# A nanobody against a DUF7736 domain, side chain by side chain

The surface this nanobody covered on its target, a DUF7736 domain-containing protein, was made of short helices and the loops beside them. A hydrophobic patch of leucine and phenylalanines lay next to a stretch bearing a threonine and a histidine, with a glutamate farther along. All structures and effects on binding described here were a model's predictions, not measurements.

Target, possibly one domain of the full protein: MTREEAVKLAESKWYETQTAEEIVAFQLYEERLCMPFPLFHKAVEEALGRPVYTHEFAGVENLRQEFEAMRKGN

Starting nanobody: EVQLAESGGGLVEPGGSLRLSCAASGRTFSEAYMGWGRQAPGKQRELVATIDPDGATYYVDSVKGRFTISRDNAKNTVYLQMNSLKPEDTAVYYCNALRIDGDVRFENSWGQGTQVTVSS

A model of the two together, with the target as the first chain:
């Protein structure tokens, strides 16, 4: 999505009615951030069940793989 | 919006050393989390070393004690010193910049890569 679309979506506060898993299932697969990063960070930690360093967000492919594995294990 | 150019790759014998460099262009290099990832044939890219804006470093276990990441903010350059190289270190090495500004800004950039081959 465009930068303007991402900002509009963030302003809607769509994430306030979503679970951590629902947030991650959307935001981890979007190239543009559509929510405050601290809230996305917290959602990833909750979904993966572990602390996540900020630098780990450079390796989004690895976070996606871990998230998919956790979903199958549930 | 950050452009990254890696250099310093090559062919080296086991036990040898290489120093990779990454020139970054763009604004606010000093505020970025810089790093190096690598991708071996048939494998996913893995992040192997990072250095935070304040200089804190992280390494994966397989390279701890052998690789050293450093940054020179005056030159907008990040380095990876690789010592005691092993055949399993053979990969394309990619420079990374992760920049998080404000509440909704998230920029993650990877370079084009430089080949490192460790073989006798």
């Amino acid at each position: 999505m465009t930068r303007e679309e991402a900002v509009k979506l963030a302003e809607s506060k769509w994430y306030e009615t979503q679970t951590a898993e629902e947030i991650v299932a959307f935001q981890l697969y979007e190239e543009r951030l559509c929510m405050p990063f601290p809230l996305f960070h917290k959602a990833v930690e909750e979904a993966l069940g572990r602390p996540v360093y900020t630098h780990e967000f450079a390796g989004v492919e690895n976070l996606r793989q871990e998230f998919e594995a956790m979903r199958k294990g549930n | 919006e950050v452009q990254l150019a890696e250099s310093g790759g090559g062919l080296v014998e086991p036990g040898g050393s290489l120093r990779l460099s990454c020139a970054a262009s763009g604004r606010t290099f000093s505020e970025a989390y810089m790093g190096w990832g690598r991708q071996a044939p048939g494998k996913q890219r893995e992040l192997v070393a990072t250095i935070d804006p304040d200089g804190a470093t992280y390494y994966v276990d397989s390279v701890k004690g052998r690789f050293t990441i450093s940054r020179d903010n005056a030159k907008n350059t990040v380095y990876l010193q690789m010592n005691s190289l092993k055949p399993e270190d053979t990969a394309v090495y990619y420079c990374n910049a992760l920049r998080i500004d404000g509440d909704v800004r998230f920029e993650n950039s990877w370079g084009q890569g430089t080949q490192v081959t460790v073989s006798s």

Numbering runs sequentially along each chain, without an antibody scheme. Each mutant was built on the current lead, the best design up to that point, and compared with it.

## CDR1 and the flank of CDR3

The first mutation was Y33L, in CDR1, where the tyrosine rested against target T54. This variant was predicted to be far less able to bind. The model could not place it on the target with confidence, so the contacts offered no explanation, though leucine may have been a poor substitute for a broad, flat ring.

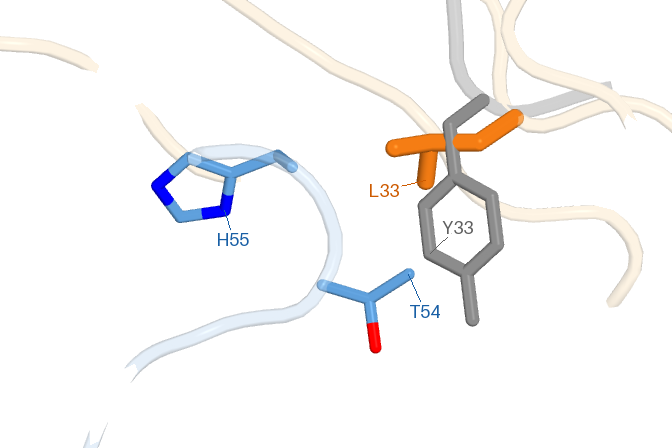
Y33L near target T54 and H55, with the old side chain in gray, the new one in orange and target residues in blue. In every panel, a dashed line is a polar contact in that particular model; only those that persist from model to model count as bonds in the text.

F106M changed a CDR3 phenylalanine that touched target L33, F37 and F57. Here predicted binding rose, and the mutant became the current lead. Methionine kept only the contact with target F37, but binder Y33 now reached target H55 and binder D103 met target P38. A flexible hydrophobic chain may have let the surrounding loops settle more comfortably.

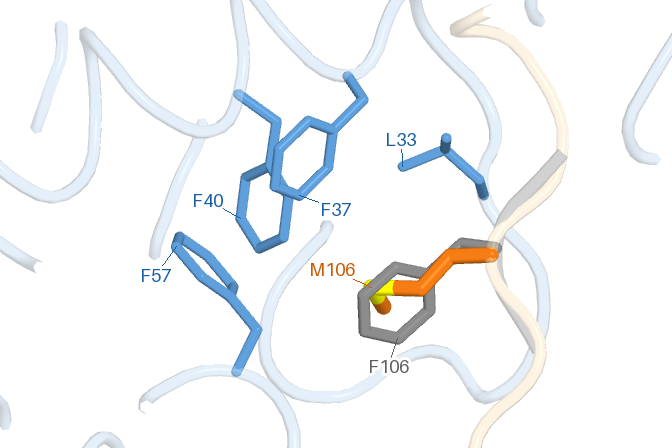
F106M beside target L33, F37, F40 and F57.

D103Y replaced a CDR3 aspartate that lay against target P38 and made a backbone-to-backbone hydrogen bond with target F37. It appeared detrimental to modelled binding. The tyrosine touched target P36 instead, and the hydrogen bond was gone, suggesting that the ring had pulled the loop out of line.

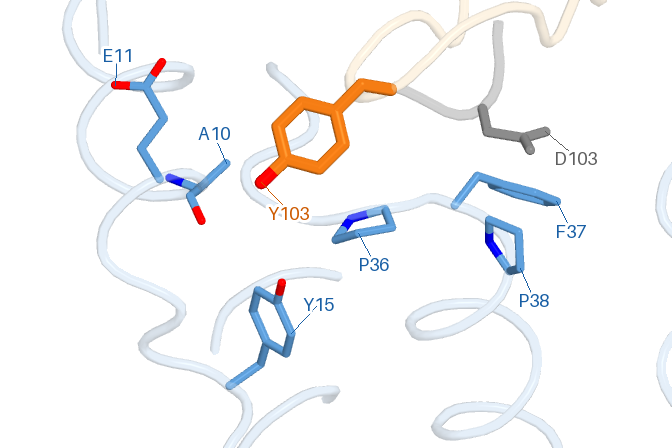
D103Y with target A10, E11, Y15, P36, F37 and P38.

A32Y altered a CDR1 alanine with no lasting contact to the target. The model expected binding to rise, and the mutation was carried forward. The tyrosine made no steady contact either, so the interface did not explain the gain.

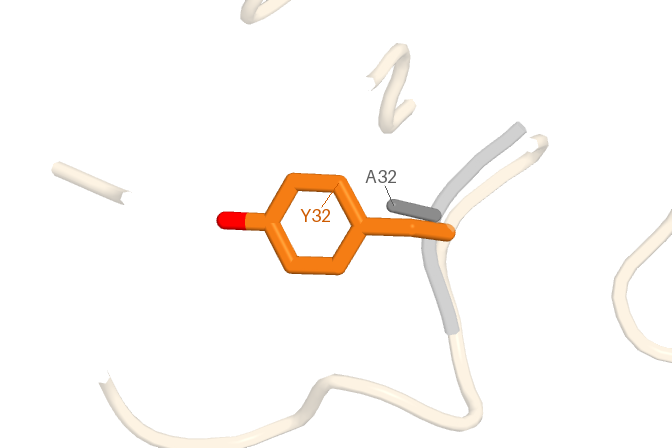
A32Y, with no target residue close enough to draw.

## Around target T54, H55 and A58

In Y33H+N108L, the tyrosine had covered target T54 and H55, while the CDR3 asparagine had touched target A58 and hydrogen-bonded to its backbone. The variant was predicted to bind much less well. Histidine reached only target T54, and leucine stayed against target A58 but had no polar side chain to make the bond. Either loss could have mattered, and a new contact between binder Q44 and target Q65 evidently did not compensate.

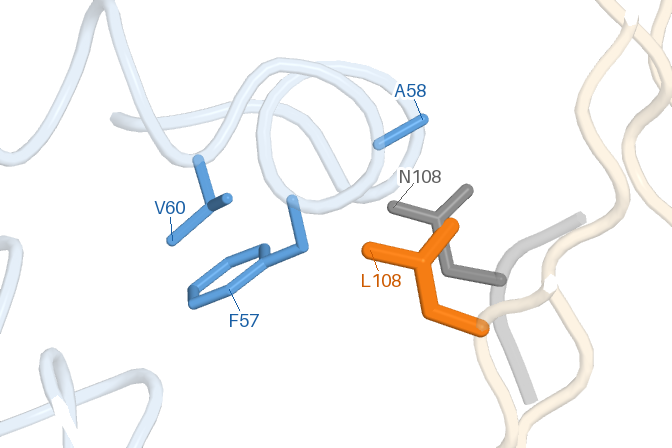
N108L beside target F57, A58 and V60.

Y33A+D103S shrank both the tyrosine over target T54 and H55 and the aspartate beside target F37 and P38. Computed binding dropped sharply. Alanine had no steady partner, serine merely grazed target L33, M35 and F37, and binder L98 lost target F57. Binder W110 gained a hold on target A58, but loosening two separate parts of the interface probably outweighed it.

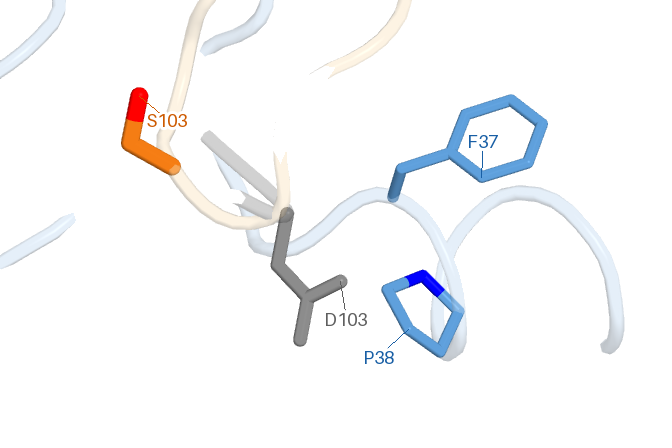
D103S beside target F37 and P38.

## CDR3 and the hydrophobic patch

L98F+V104L+R105Y changed three CDR3 residues. The leucine had touched target T54, H55 and F57, the valine had only brushed target L33, and the arginine had sat near the similarly charged target R3. The combination appeared beneficial to predicted binding and became the current lead.

Binder F98 met target T54, F57 and A58, binder L104 reached target A10, M35 and P36, and binder Y105 skimmed target L33. Binder D103 also picked up target P36. More hydrophobic contact and less charge repulsion were both plausible reasons, and no one mutation could be credited.

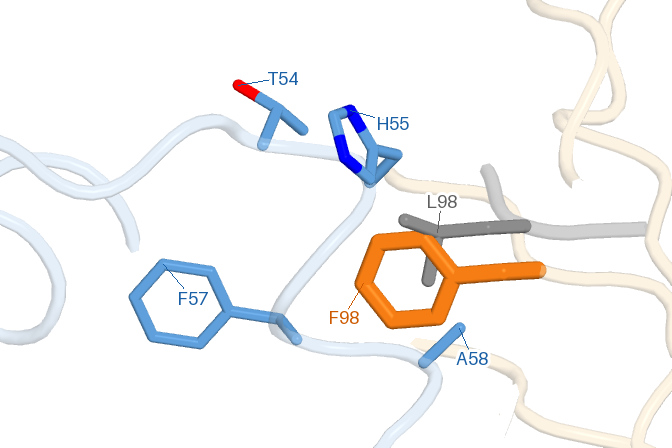
L98F among target T54, H55, F57 and A58.

T50S+I100L trimmed a CDR2 threonine against target H55 and reshaped a CDR3 isoleucine against target F37. The model expected stronger binding, and both mutations were kept. Each new residue had the same partner as before. Elsewhere, binder L47 gained a backbone hydrogen bond to target N62 and binder D103 touched target P38, while binder L104 left target A10. Removing the branch next to the backbone at either position may have let the nanobody seat itself differently.

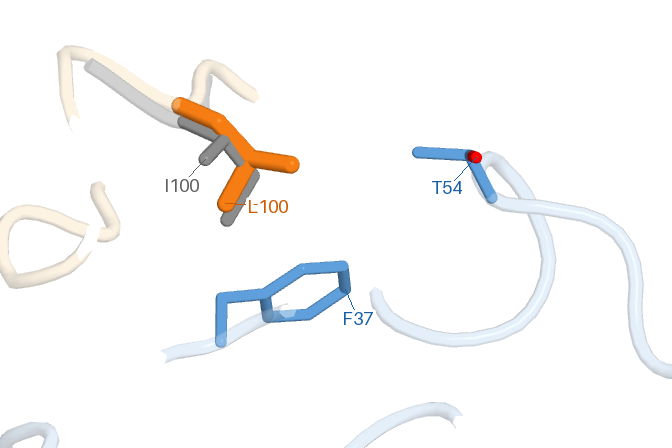
I100L near target F37 and T54.

## The contacts at target H55 and P36

Y33E put an acid in place of the ring spanning target T54 and H55. The variant was predicted to be less able to bind. Glutamate touched only target H55, and binder S50 lost its contact with that histidine. A narrow, charged chain probably covered this surface less well than a ring.

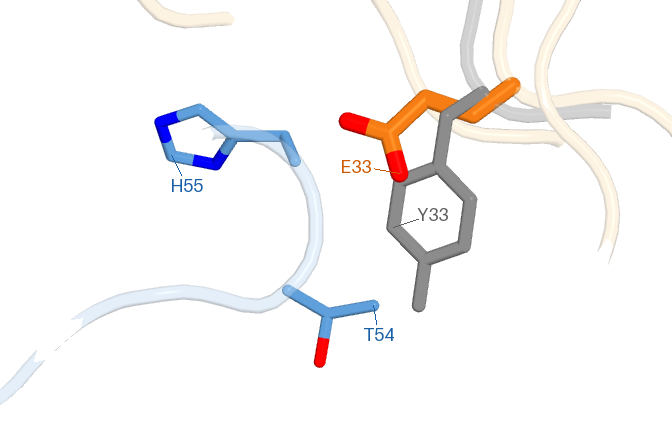
Y33E near target T54 and H55.

L104G removed the side chain lying against target M35 and P36. Here modelled binding fell steeply. Glycine made only glancing contact with target L33 and F37, and neighboring binder D103 lost target P36, P38 and its backbone bond to F37. The leucine had apparently anchored this stretch of CDR3, and glycine's flexibility may have added to the cost.

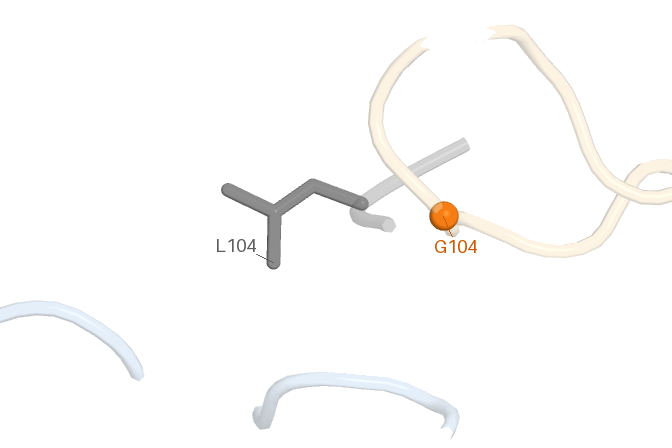
L104G, with the old binder laid onto the new pose and no target residue close enough to draw.

Y33F took only the hydroxyl off the tyrosine at target T54 and H55. It appeared inconsequential for predicted binding, and the current lead kept its tyrosine. Phenylalanine preserved both contacts, which suggested that the ring did the work and the hydroxyl was dispensable.

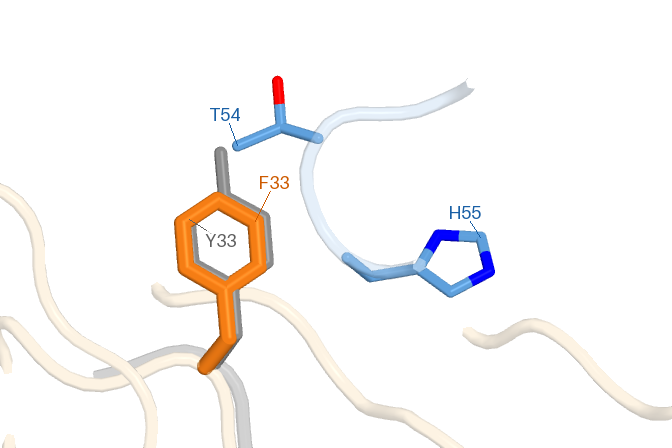
Y33F near target T54 and H55.

## CDR3 along target M35 to P38

L100F enlarged the leucine resting on target F37. The model expected binding to fall a long way. The ring touched target F37 and T54, and binder F98 and L104 gained partners too, but binder D103 lost target P38. The extra contacts may have reflected crowding in a space better suited to leucine.

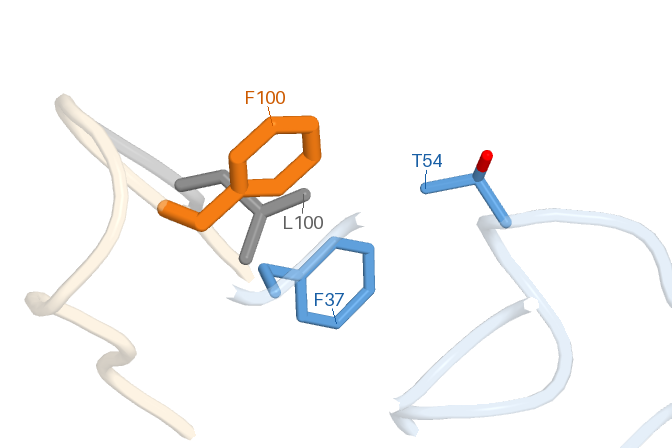
L100F near target F37 and T54.

L100F+D103L+L104W replaced the leucine on target F37, the aspartate along target P36 to P38, and the leucine on target M35 and P36. This mutant was predicted to be far less able to bind. Binder F100 again reached target T54, L103 kept the backbone bond but lost target P38, and W104 added target A10. Since L100F had been so costly alone, little could be concluded about the other two mutations.

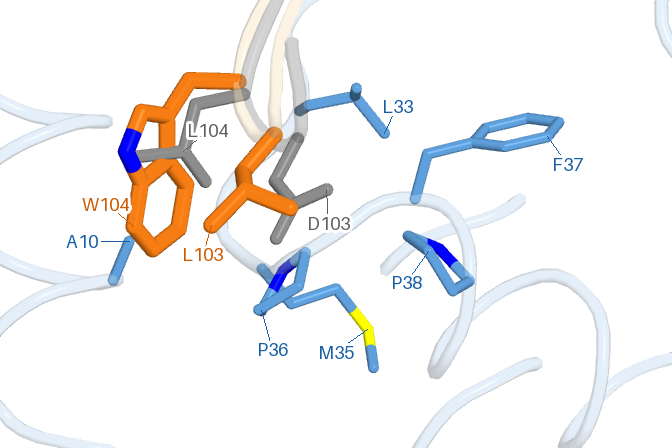
D103L and L104W with target A10, L33, M35, P36, F37 and P38.

L104E+N108M changed the leucine against target M35 and P36 and the asparagine bonded to the backbone of target A58. Computed binding was much lower. Glutamate found no stable contact, as might be expected of a charge facing nonpolar residues, and methionine touched target A58 without the bond. Either could have been responsible, despite a new hydrogen bond from binder Q44 to target Q65.

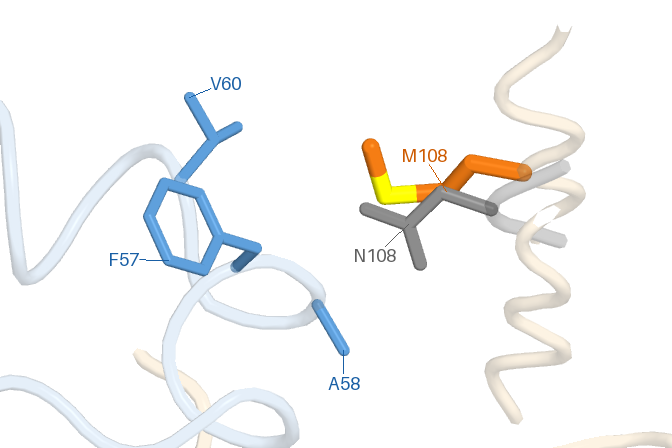
N108M beside target F57, A58 and V60.

## Across the three CDRs

Y33Q+S50Q+M106H replaced the tyrosine at target T54 and H55, the serine at target H55, and the methionine, which by then touched target L33 and F37. The set appeared strongly detrimental to modelled binding. Both glutamines hydrogen-bonded to target H55, but Q33 lost target T54, H106 lost target F37, and binder L47 lost its bond to target N62. New polar bonds, which must compete with water, seemingly could not repay those losses.

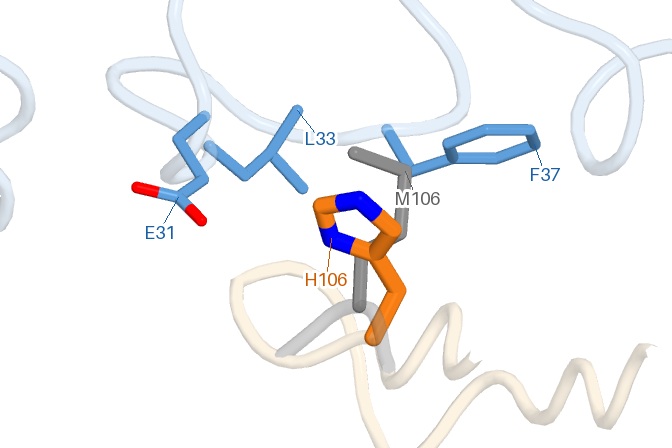
M106H with target E31, L33 and F37.

Y33S+Y58P+D103S changed the tyrosine over target T54 and H55, a CDR2 tyrosine against target Y53 and H55, and the aspartate along target P36 to P38. The model expected a large fall in binding. Binder S33 made no lasting contact, P58 touched only target H55, and S103 kept the backbone bond but lost target P38. Stripping two rings from around target H55 was a likely contributor, though their effects could not be separated.

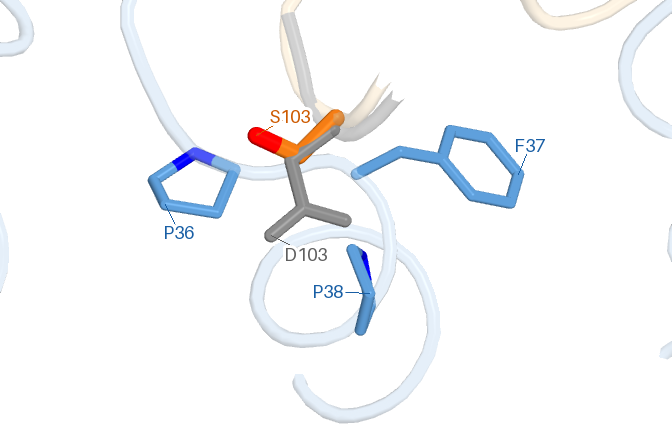
D103S beside target P36, F37 and P38.

F98H+L100Y+D103L altered the phenylalanine on target F57 and A58, the leucine on target F37, and the aspartate along target P36 to P38. The variant was predicted to bind far more weakly. Its position on the target was too uncertain to read contacts from, although a ring at binder position 100 had fared badly before.

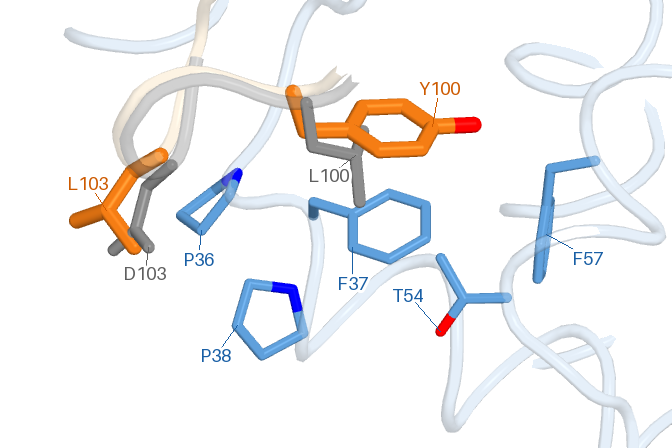
D103L and L100Y with target P36, F37, P38, T54 and F57.

## What this surface wanted

The best design combined A32Y+T50S+L98F+I100L+V104L+R105Y+F106M. It was predicted to bind far better than the starting nanobody, with a confidently modelled interface.

Final nanobody: EVQLAESGGGLVEPGGSLRLSCAASGRTFSEYYMGWGRQAPGKQRELVASIDPDGATYYVDSVKGRFTISRDNAKNTVYLQMNSLKPEDTAVYYCNAFRLDGDLYMENSWGQGTQVTVSS

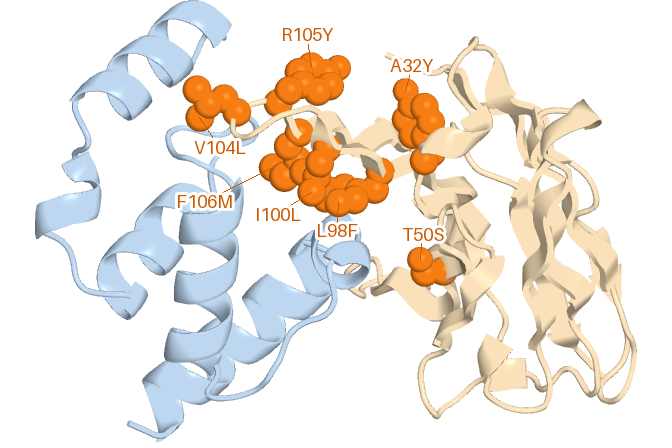
The whole final complex, with the target in pale blue, the binder in pale orange and the side chains that differ from the start as orange spheres.

The predictions favored tyrosine or phenylalanine at binder position 33, covering target T54 and H55, with binder S50 and Y58 alongside. In CDR3 they favored moderately sized hydrophobic side chains: L100 on target F37, L104 on target M35 and P36, and M106 on target L33 and F37. Binder D103 lay between them, its backbone bonded to target F37.

Binder F98 on target F57 and A58, and the uncharged Y105 beside target R3, were supported only as part of a group, while Y32 helped for reasons the contacts did not reveal. Binder N108 kept its bond to the backbone of target A58, and the untested framework residue R45 held a salt bridge with target E61.

The predictions argued against giving up the six-membered ring at binder position 33, adding a ring at 100, putting tyrosine at 103 or removing the side chain at 104. Less certainly, they disfavored a charge at 104 and a nonpolar residue at 108. Overall, they favored side chains that fitted the hydrophobic patch over those that simply touched more of it.